Scientist: The target is a transcriptional antiterminator from Pseudoalteromonas phenolica: MSKQLDCNVHDYFEIICIRKSWVTVTTKAGENFSGEAHDIALNSAKQELLMLKNTTAEIGILLTEVARLHAHDNAIAQHNFLINIT

The starting antibody Fv, numbered sequentially along each chain, is: VH: EVQLLESGGGLVQPGGSLRLSCAASGLSFSHAYLTWVRQAPGKGLEWVSGIKIKEGNTYYADSVKGRFTISRDNSKNTLYLQMNSLRAEDTAVYYCAKMIRLLQAIIYWGQGTLVTVSS VL: DIQMTQSPSSLSASVGDRVTITCRSSQGISNKLAWYQQKPEKAPQSLIYAADELFSGVPSRFSGSGSGTDFTLTISNLQPEDFATYYCQQGYSNPTTFGGGTKVEIK

Predicted starting complex, target first:
Amino acid sequence: MSKQLDCNVHDYFEIICIRKSWVTVTTKAGENFSGEAHDIALNSAKQELLMLKNTTAEIGILLTEVARLHAHDNAIAQHNFLINIT
Amino acid sequence: EVQLLESGGGLVQPGGSLRLSCAASGLSFSHAYLTWVRQAPGKGLEWVSGIKIKEGNTYYADSVKGRFTISRDNSKNTLYLQMNSLRAEDTAVYYCAKMIRLLQAIIYWGQGTLVTVSS
Amino acid sequence: DIQMTQSPSSLSASVGDRVTITCRSSQGISNKLAWYQQKPEKAPQSLIYAADELFSGVPSRFSGSGSGTDFTLTISNLQPEDFATYYCQQGYSNPTTFGGGTKVEIK
Repeated sequence: MSKQLDCNVHDYFEIICIRKSWVTVTTKAGENFSGEAHDIALNSAKQELLMLKNTTAEIGILLTEVARLHAHDNAIAQHNFLINIT
Repeated sequence: EVQLLESGGGLVQPGGSLRLSCAASGLSFSHAYLTWVRQAPGKGLEWVSGIKIKEGNTYYADSVKGRFTISRDNSKNTLYLQMNSLRAEDTAVYYCAKMIRLLQAIIYWGQGTLVTVSS
Repeated sequence: DIQMTQSPSSLSASVGDRVTITCRSSQGISNKLAWYQQKPEKAPQSLIYAADELFSGVPSRFSGSGSGTDFTLTISNLQPEDFATYYCQQGYSNPTTFGGGTKVEIK
């Protein structure tokens, strides 16, 4: 039986990295960051970071600080979505 | 890089016990759905057991229920498979694997550890 | 349990060929079908999820199609490194189950 899991939000972060989706992340502080999702890494405090890259930088954003995840302008339509996390 | 590294395989007599380990690195262990998949020599793949690491829910194939126990140690990022009452048909390479629940597909495979059950 | 039937069990092909492998489920599984490649004495590697989506790094000569009960894996322009055994897997219901495999051999 397929069930909605407590970790569904975490799976979206993993999926965008698998797909290398172009995303815009809005943090709880209201900052926006855009790039190609490519990894979930750990910082020295063992906290998970979404790693985005674009032509100018590679950026790590704490998963716990993400308020909105927007996958957009990706070639495959079902790879695009918007979720509000808190 | 993600690594899943199995250990603990070996030769054991029927009725014996063995514990497999899978050391995981480079992935979010605490949010993972981890599984054991086995492959008898010259045969196909068979799912054996799975665990949702955070929630602790466990799942077993009918062929191993009551004999095998899946567990983990979060402080060591390590998955275990305790195998009791082993039978000749349990002879296989055992793979540790990570499944993405929303995709319901395996993304990462370990290299496997061989269990031989023979008198 | 959901039975997964692969065909053929083996095939012979030459470099450059197009090959097609089929996988049929005993009941509808929507698009919850994955494909794996396994070379001799190696662990499987993930190729396709959701019936038709390639994992990162998988060459575009691999493609998947189908929904419901009938699924295919197609390899266009077969390369020497593609000679392997291929398995389908349903993730629709527990327990997850695999097809019996299709061995692709060099002719």

All structures and binding outcomes here are computed predictions, not measurements.

The first round changes L to K at VH position 102 and E to D at VL position 53. The leucine touches target N8, D11, Y12 and I15; the glutamate, target R19 and H79. Will the binder engage more strongly?

Colleague: No, about as strongly, by prediction, so the start remains the baseline. The aspartate keeps H79 but loses the R19 salt bridge. Lysine retains leucine's contacts, probably through its long hydrocarbon stem.

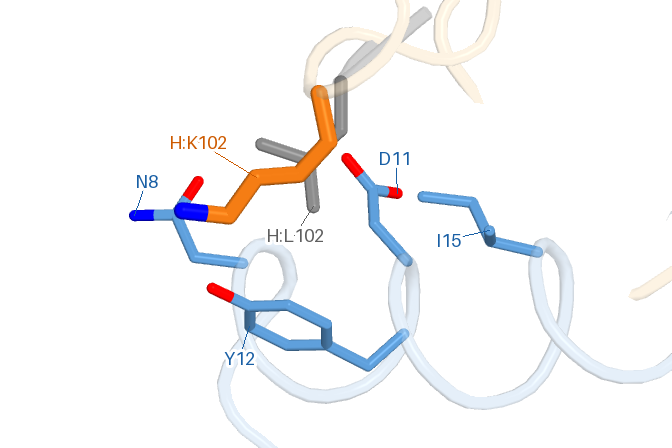
L to K at VH position 102, old side chain gray and new orange, with target N8, D11, Y12 and I15 in blue. Throughout, dashed lines are the polar contacts of just the one model drawn; the text counts only contacts that most of the models share.

Scientist: VH R101 forms a salt bridge with target D11, and VH I107 touches target I18. Does R to Y at position 101 with I to F at position 107 make a poorer binder?

Colleague: No, a better predicted binder, and the new baseline. The tyrosine's backbone hydrogen-bonds to D11, phenylalanine meets I18, and VH E55 gains a bond to target C7's backbone. The phenyl ring may cover I18 better, but neither mutation is tested alone.

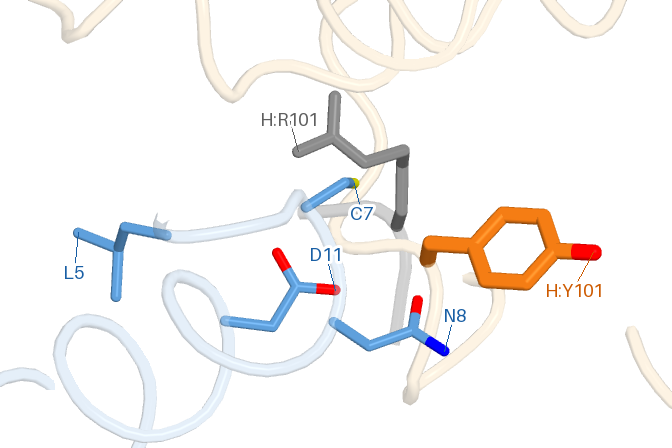
R to Y at VH position 101, with target C7, N8 and D11.

Scientist: VH S28 hydrogen-bonds to target E48, and VH L102 lies against the helix bearing target Y12. True or false: S to N at position 28 with L to F at position 102 strengthens binding.

Colleague: False; predicted binding gets far weaker. The binder cannot be placed reliably, so no contacts explain why.

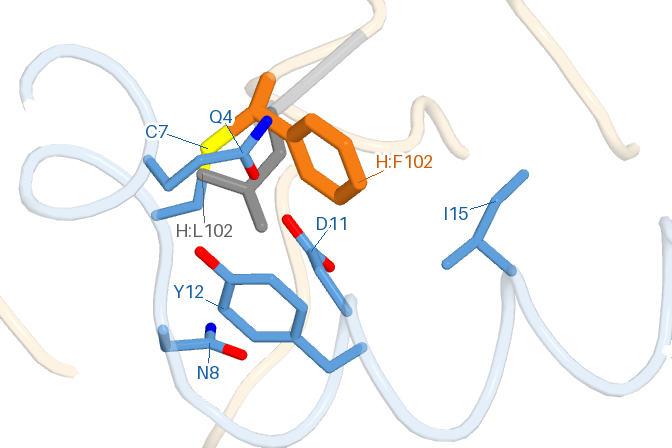
L to F at VH position 102, with target N8, D11, Y12 and I15.

Scientist: VH Y33 only grazes target C7. How would Y to V at position 33, with L to G at the helix-facing VH position 102, change the interaction?

Colleague: It is predicted to weaken it. The binder shifts, valine makes no lasting contact, and glycine keeps only the backbone hydrogen bond to target D11. Losing leucine's packing is a plausible cause.

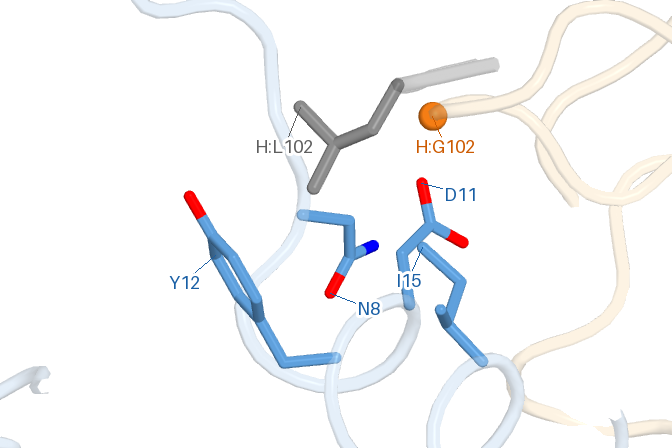
L to G at VH position 102, with target N8, D11, Y12 and I15.

Scientist: VH S28 bonds to target E48, and VH L103 touches target I15. Will S to R at position 28 with L to V at position 103 let the binder engage more strongly?

Colleague: No, far less strongly in the model, although arginine gains a salt bridge to E48 and touches target H10. Valine still reaches I15, but VH I100 no longer does, and VH E55 loses its bond to target C7. Those losses may outweigh the new charge pair.

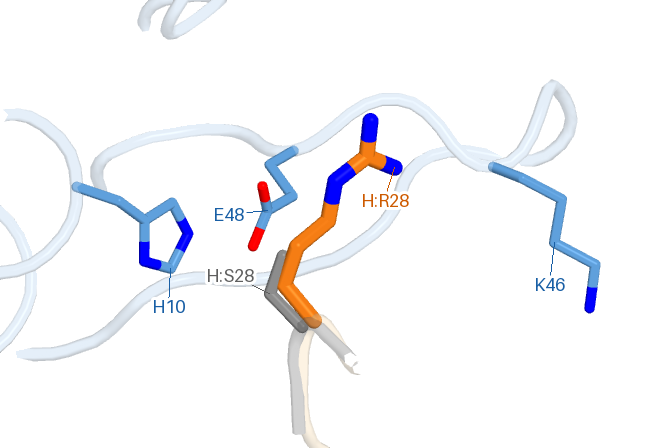
S to R at VH position 28, with target H10 and E48.

Scientist: Take S to G at VH position 28, beside target E48, and L to S at VH position 102, against the helix. Is this a poorer binder than the baseline?

Colleague: Yes, a poorer one is predicted. Glycine bonds to E48 through its backbone. The new serine adds a hydrogen bond to target D11 but misses N8, Y12 and I15, suggesting that one polar bond cannot replace broad packing.

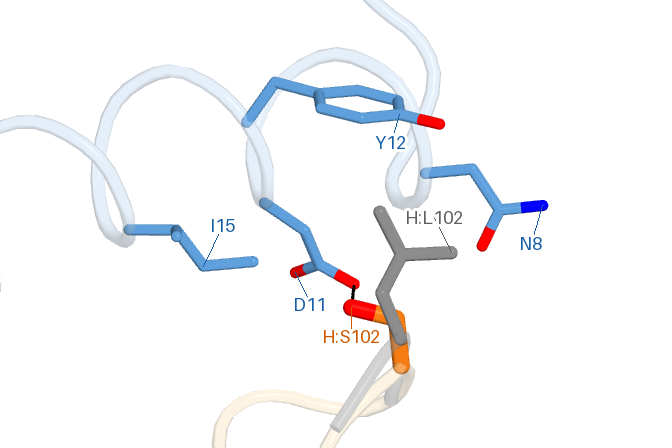
L to S at VH position 102, with target N8, D11, Y12 and I15.

Scientist: VH L102 touches target D11, and VL E53 pairs with target R19. True or false: L to D at position 102 with E to Q at position 53 strengthens binding.

Colleague: False; modelled binding gets much weaker, with no trustworthy arrangement of the complex. Aspartate might repel D11, and neutral glutamine cannot form a salt bridge, but that is inference from chemistry alone.

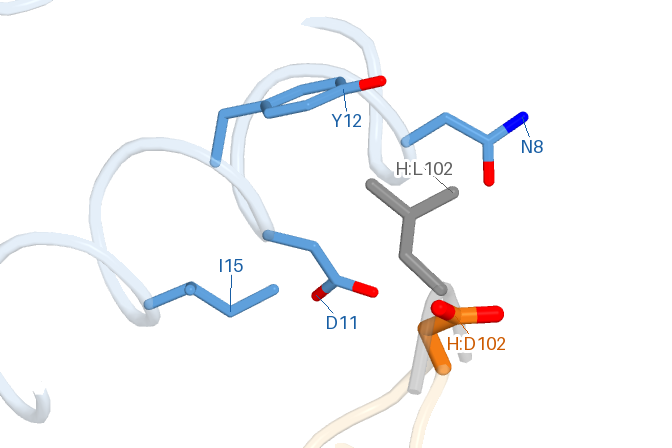
L to D at VH position 102, with target N8, D11, Y12 and I15.

Scientist: How would S to L at VH position 28, bonded to target E48, and Y to F at VH position 33, brushing target C7, change the interaction?

Colleague: It would weaken it greatly, by prediction. Leucine rests against target H10 and E48, with a backbone bond to the latter, while phenylalanine has no consistent contact. The contacts don't explain so large a drop.

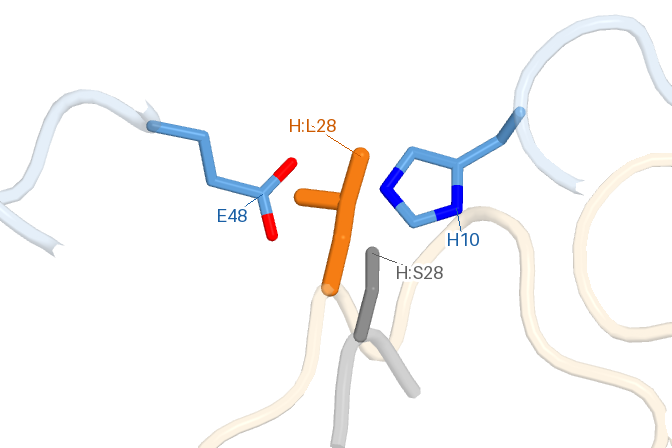
S to L at VH position 28, with target H10 and E48.

Scientist: VH H31 touches target L5 and H10 and hydrogen-bonds to L5's backbone. Will H to P at position 31 let the binder engage more strongly?

Colleague: Yes, more strongly in the model, and this becomes the baseline. Proline gives up L5 but keeps H10, and VH K54 gains a salt bridge to target D6. Proline restricts the backbone, which may hold this loop in a suitable shape.

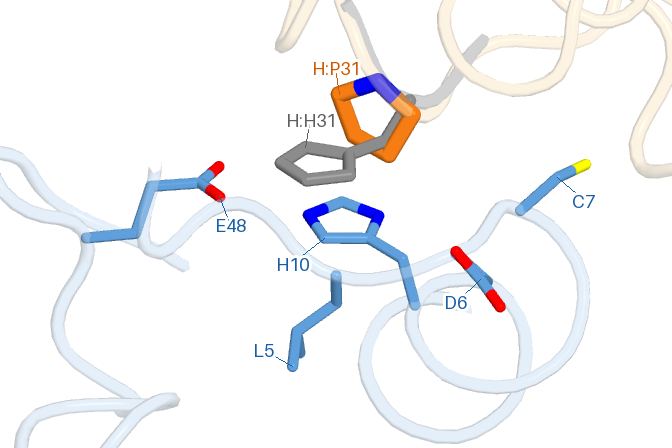
H to P at VH position 31, with target L5, D6 and H10.

Scientist: VH L102 spans target N8, D11, Y12 and I15, and VH L103 shares I15. Does L to M at position 102 with L to I at position 103 make a poorer binder?

Colleague: Yes, a far poorer predicted binder. Methionine keeps only D11 and Y12. Isoleucine holds I15, but VH I100 loses it, as happens with valine at 103. Shape seems to matter here beyond hydrophobicity, though either mutation could be responsible.

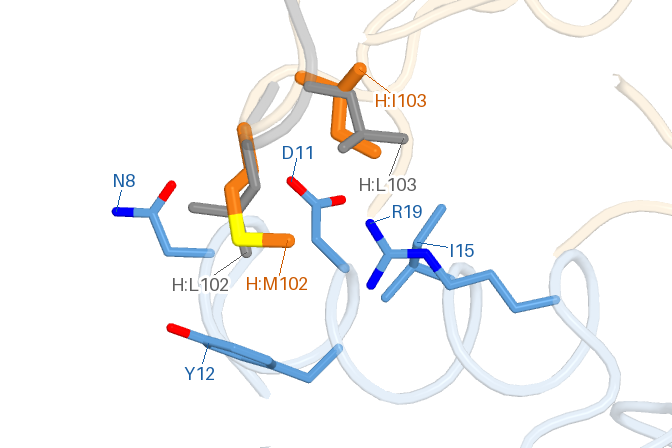
L to M at VH position 102 and L to I at 103, with target N8, D11, Y12 and I15.

Scientist: VH S30 hydrogen-bonds to target Q4, while VH Y101 touches target C7 and bonds to D11. True or false: S to G at position 30 with Y to F at position 101 strengthens binding.

Colleague: True, predicted binding improves, and both mutations join the baseline. Glycine only skims Q4, and phenylalanine keeps the backbone bond to D11 without the C7 contact. Nothing is visibly gained, so the contacts leave the improvement unexplained.

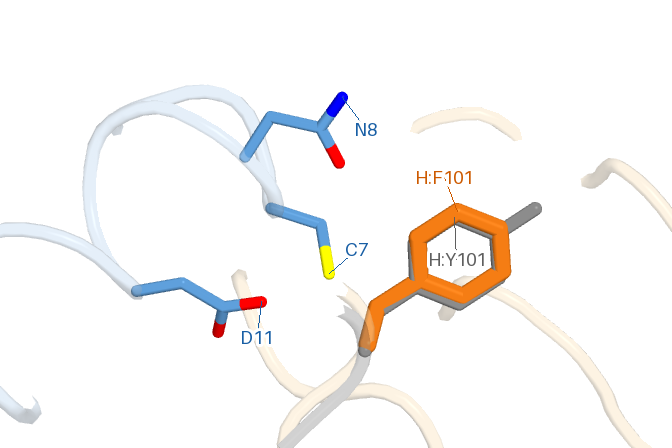
Y to F at VH position 101, with target C7, N8 and D11.

Scientist: VH K52 touches target C7 and hydrogen-bonds to N8, and VH L103 meets target I15. How would K to Y at position 52 with L to E at position 103 change the interaction?

Colleague: It is expected to weaken it sharply, and the binder's placement is uncertain. A charge beside hydrophobic I15 could be costly, as could a bulky ring replacing flexible lysine.

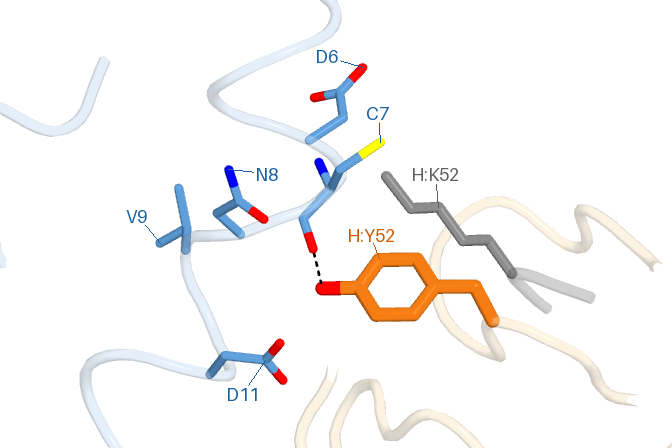
K to Y at VH position 52, with target D6, C7 and N8.

Scientist: VH A32 scarcely reaches target C7. Will A to Y at position 32 let the binder engage more strongly?

Colleague: No, far less strongly, by prediction. Tyrosine reaches target H10, but VH K52 loses its bond to target N8 and VH K54 its salt bridge to target D6. The large ring probably disturbs how the neighboring loop sits.

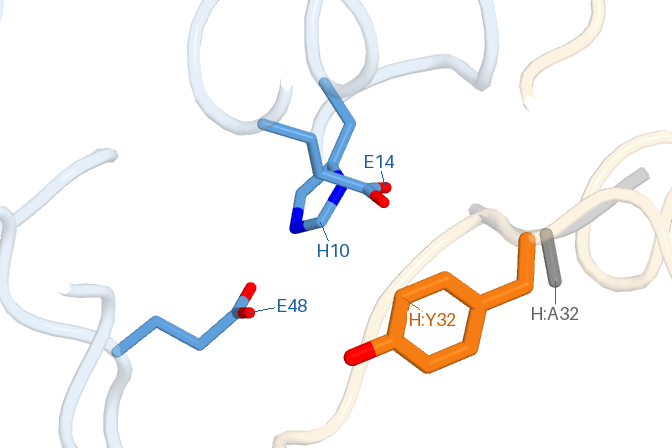
A to Y at VH position 32, with target H10, E14 and E48.

Scientist: This round changes S to E at VH position 28, bonded to target E48, and E to D at VL position 53, bonded to target R19 and H79. Is it a poorer binder?

Colleague: Yes, much poorer in the model. Aspartate keeps both bonds, while the new glutamate sits against negatively charged E48. Repulsion is the likelier culprit, since the same VL mutation is tolerated in the first round's pair.

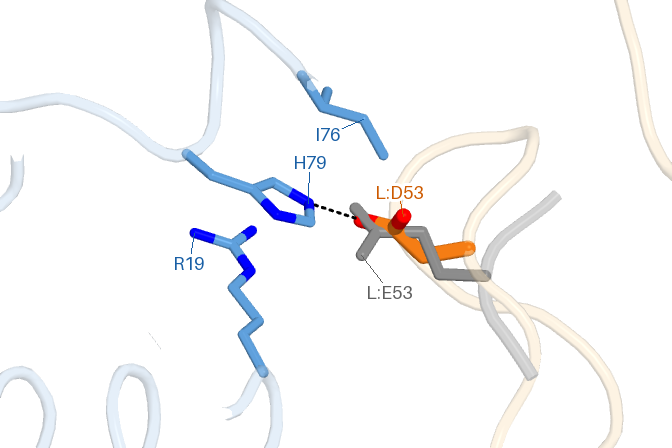
E to D at VL position 53, with target R19 and H79.

Scientist: VH P31 rests on target H10, and VL Y49 on target I18. True or false: P to R at position 31 with Y to P at position 49 strengthens binding.

Colleague: False; computed binding gets far weaker. Arginine keeps H10, but the new proline hardly reaches I18, and VH K54 loses its salt bridge to target D6. A looser VH loop or a strained VL framework could each contribute.

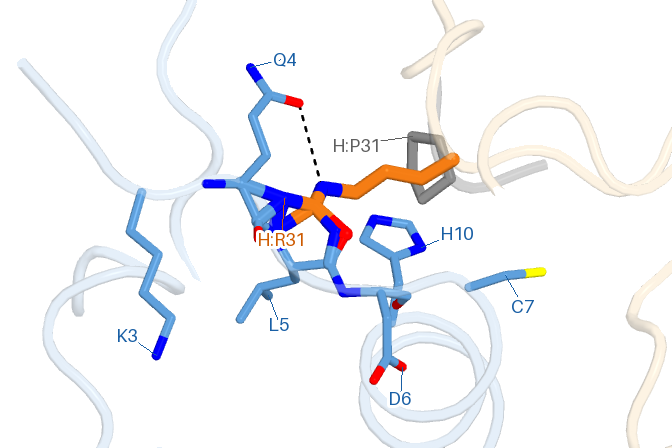
P to R at VH position 31, with target L5, D6 and H10.

Scientist: Which design comes out best?

Colleague: The one carrying VH G30, P31, F101 and F107, confidently modelled and predicted to bind far better than the start: VH: EVQLLESGGGLVQPGGSLRLSCAASGLSFGPAYLTWVRQAPGKGLEWVSGIKIKEGNTYYADSVKGRFTISRDNSKNTLYLQMNSLRAEDTAVYYCAKMIFLLQAIFYWGQGTLVTVSS VL: DIQMTQSPSSLSASVGDRVTITCRSSQGISNKLAWYQQKPEKAPQSLIYAADELFSGVPSRFSGSGSGTDFTLTISNLQPEDFATYYCQQGYSNPTTFGGGTKVEIK

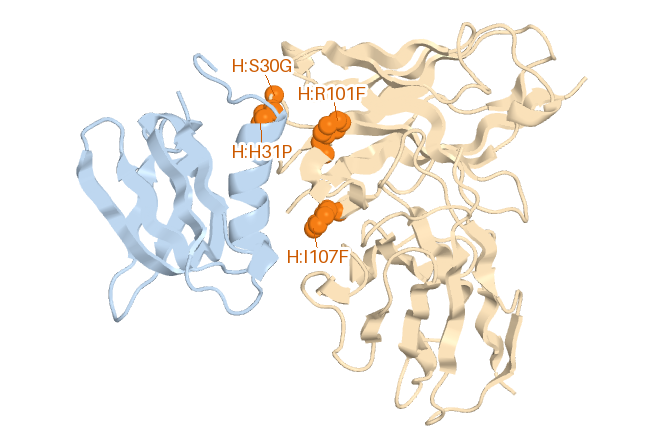
The final complex, target pale blue and binder pale orange, with side chains that differ from the start as orange spheres.

Scientist: So what does this target want from a binder?

Colleague: The predictions favor hydrophobic cover along the target helix: VH I100, L102 and L103 around I15, and aromatic VH F107 and VL Y49 on I18. Target D11 takes backbone bonds from VH F101 and L102, apparently needing no salt bridge. Charge pairs surround this patch: VH K98 with target E14, VH K54 with target D6, and VL E53 with target R19. VH K52 and E55 add hydrogen bonds to target N8 and C7.

They also favor a compact first VH loop, with serine at 28 for target E48, proline at 31 against target H10, and small residues at 30 and 32. They disfavor bulk at VH 32. Less certainly, because those mutations come in pairs, they disfavor larger residues at VH 28, tiny or aromatic ones at VH 102, beta-branched ones at VH 103, and acidic ones at any of the three.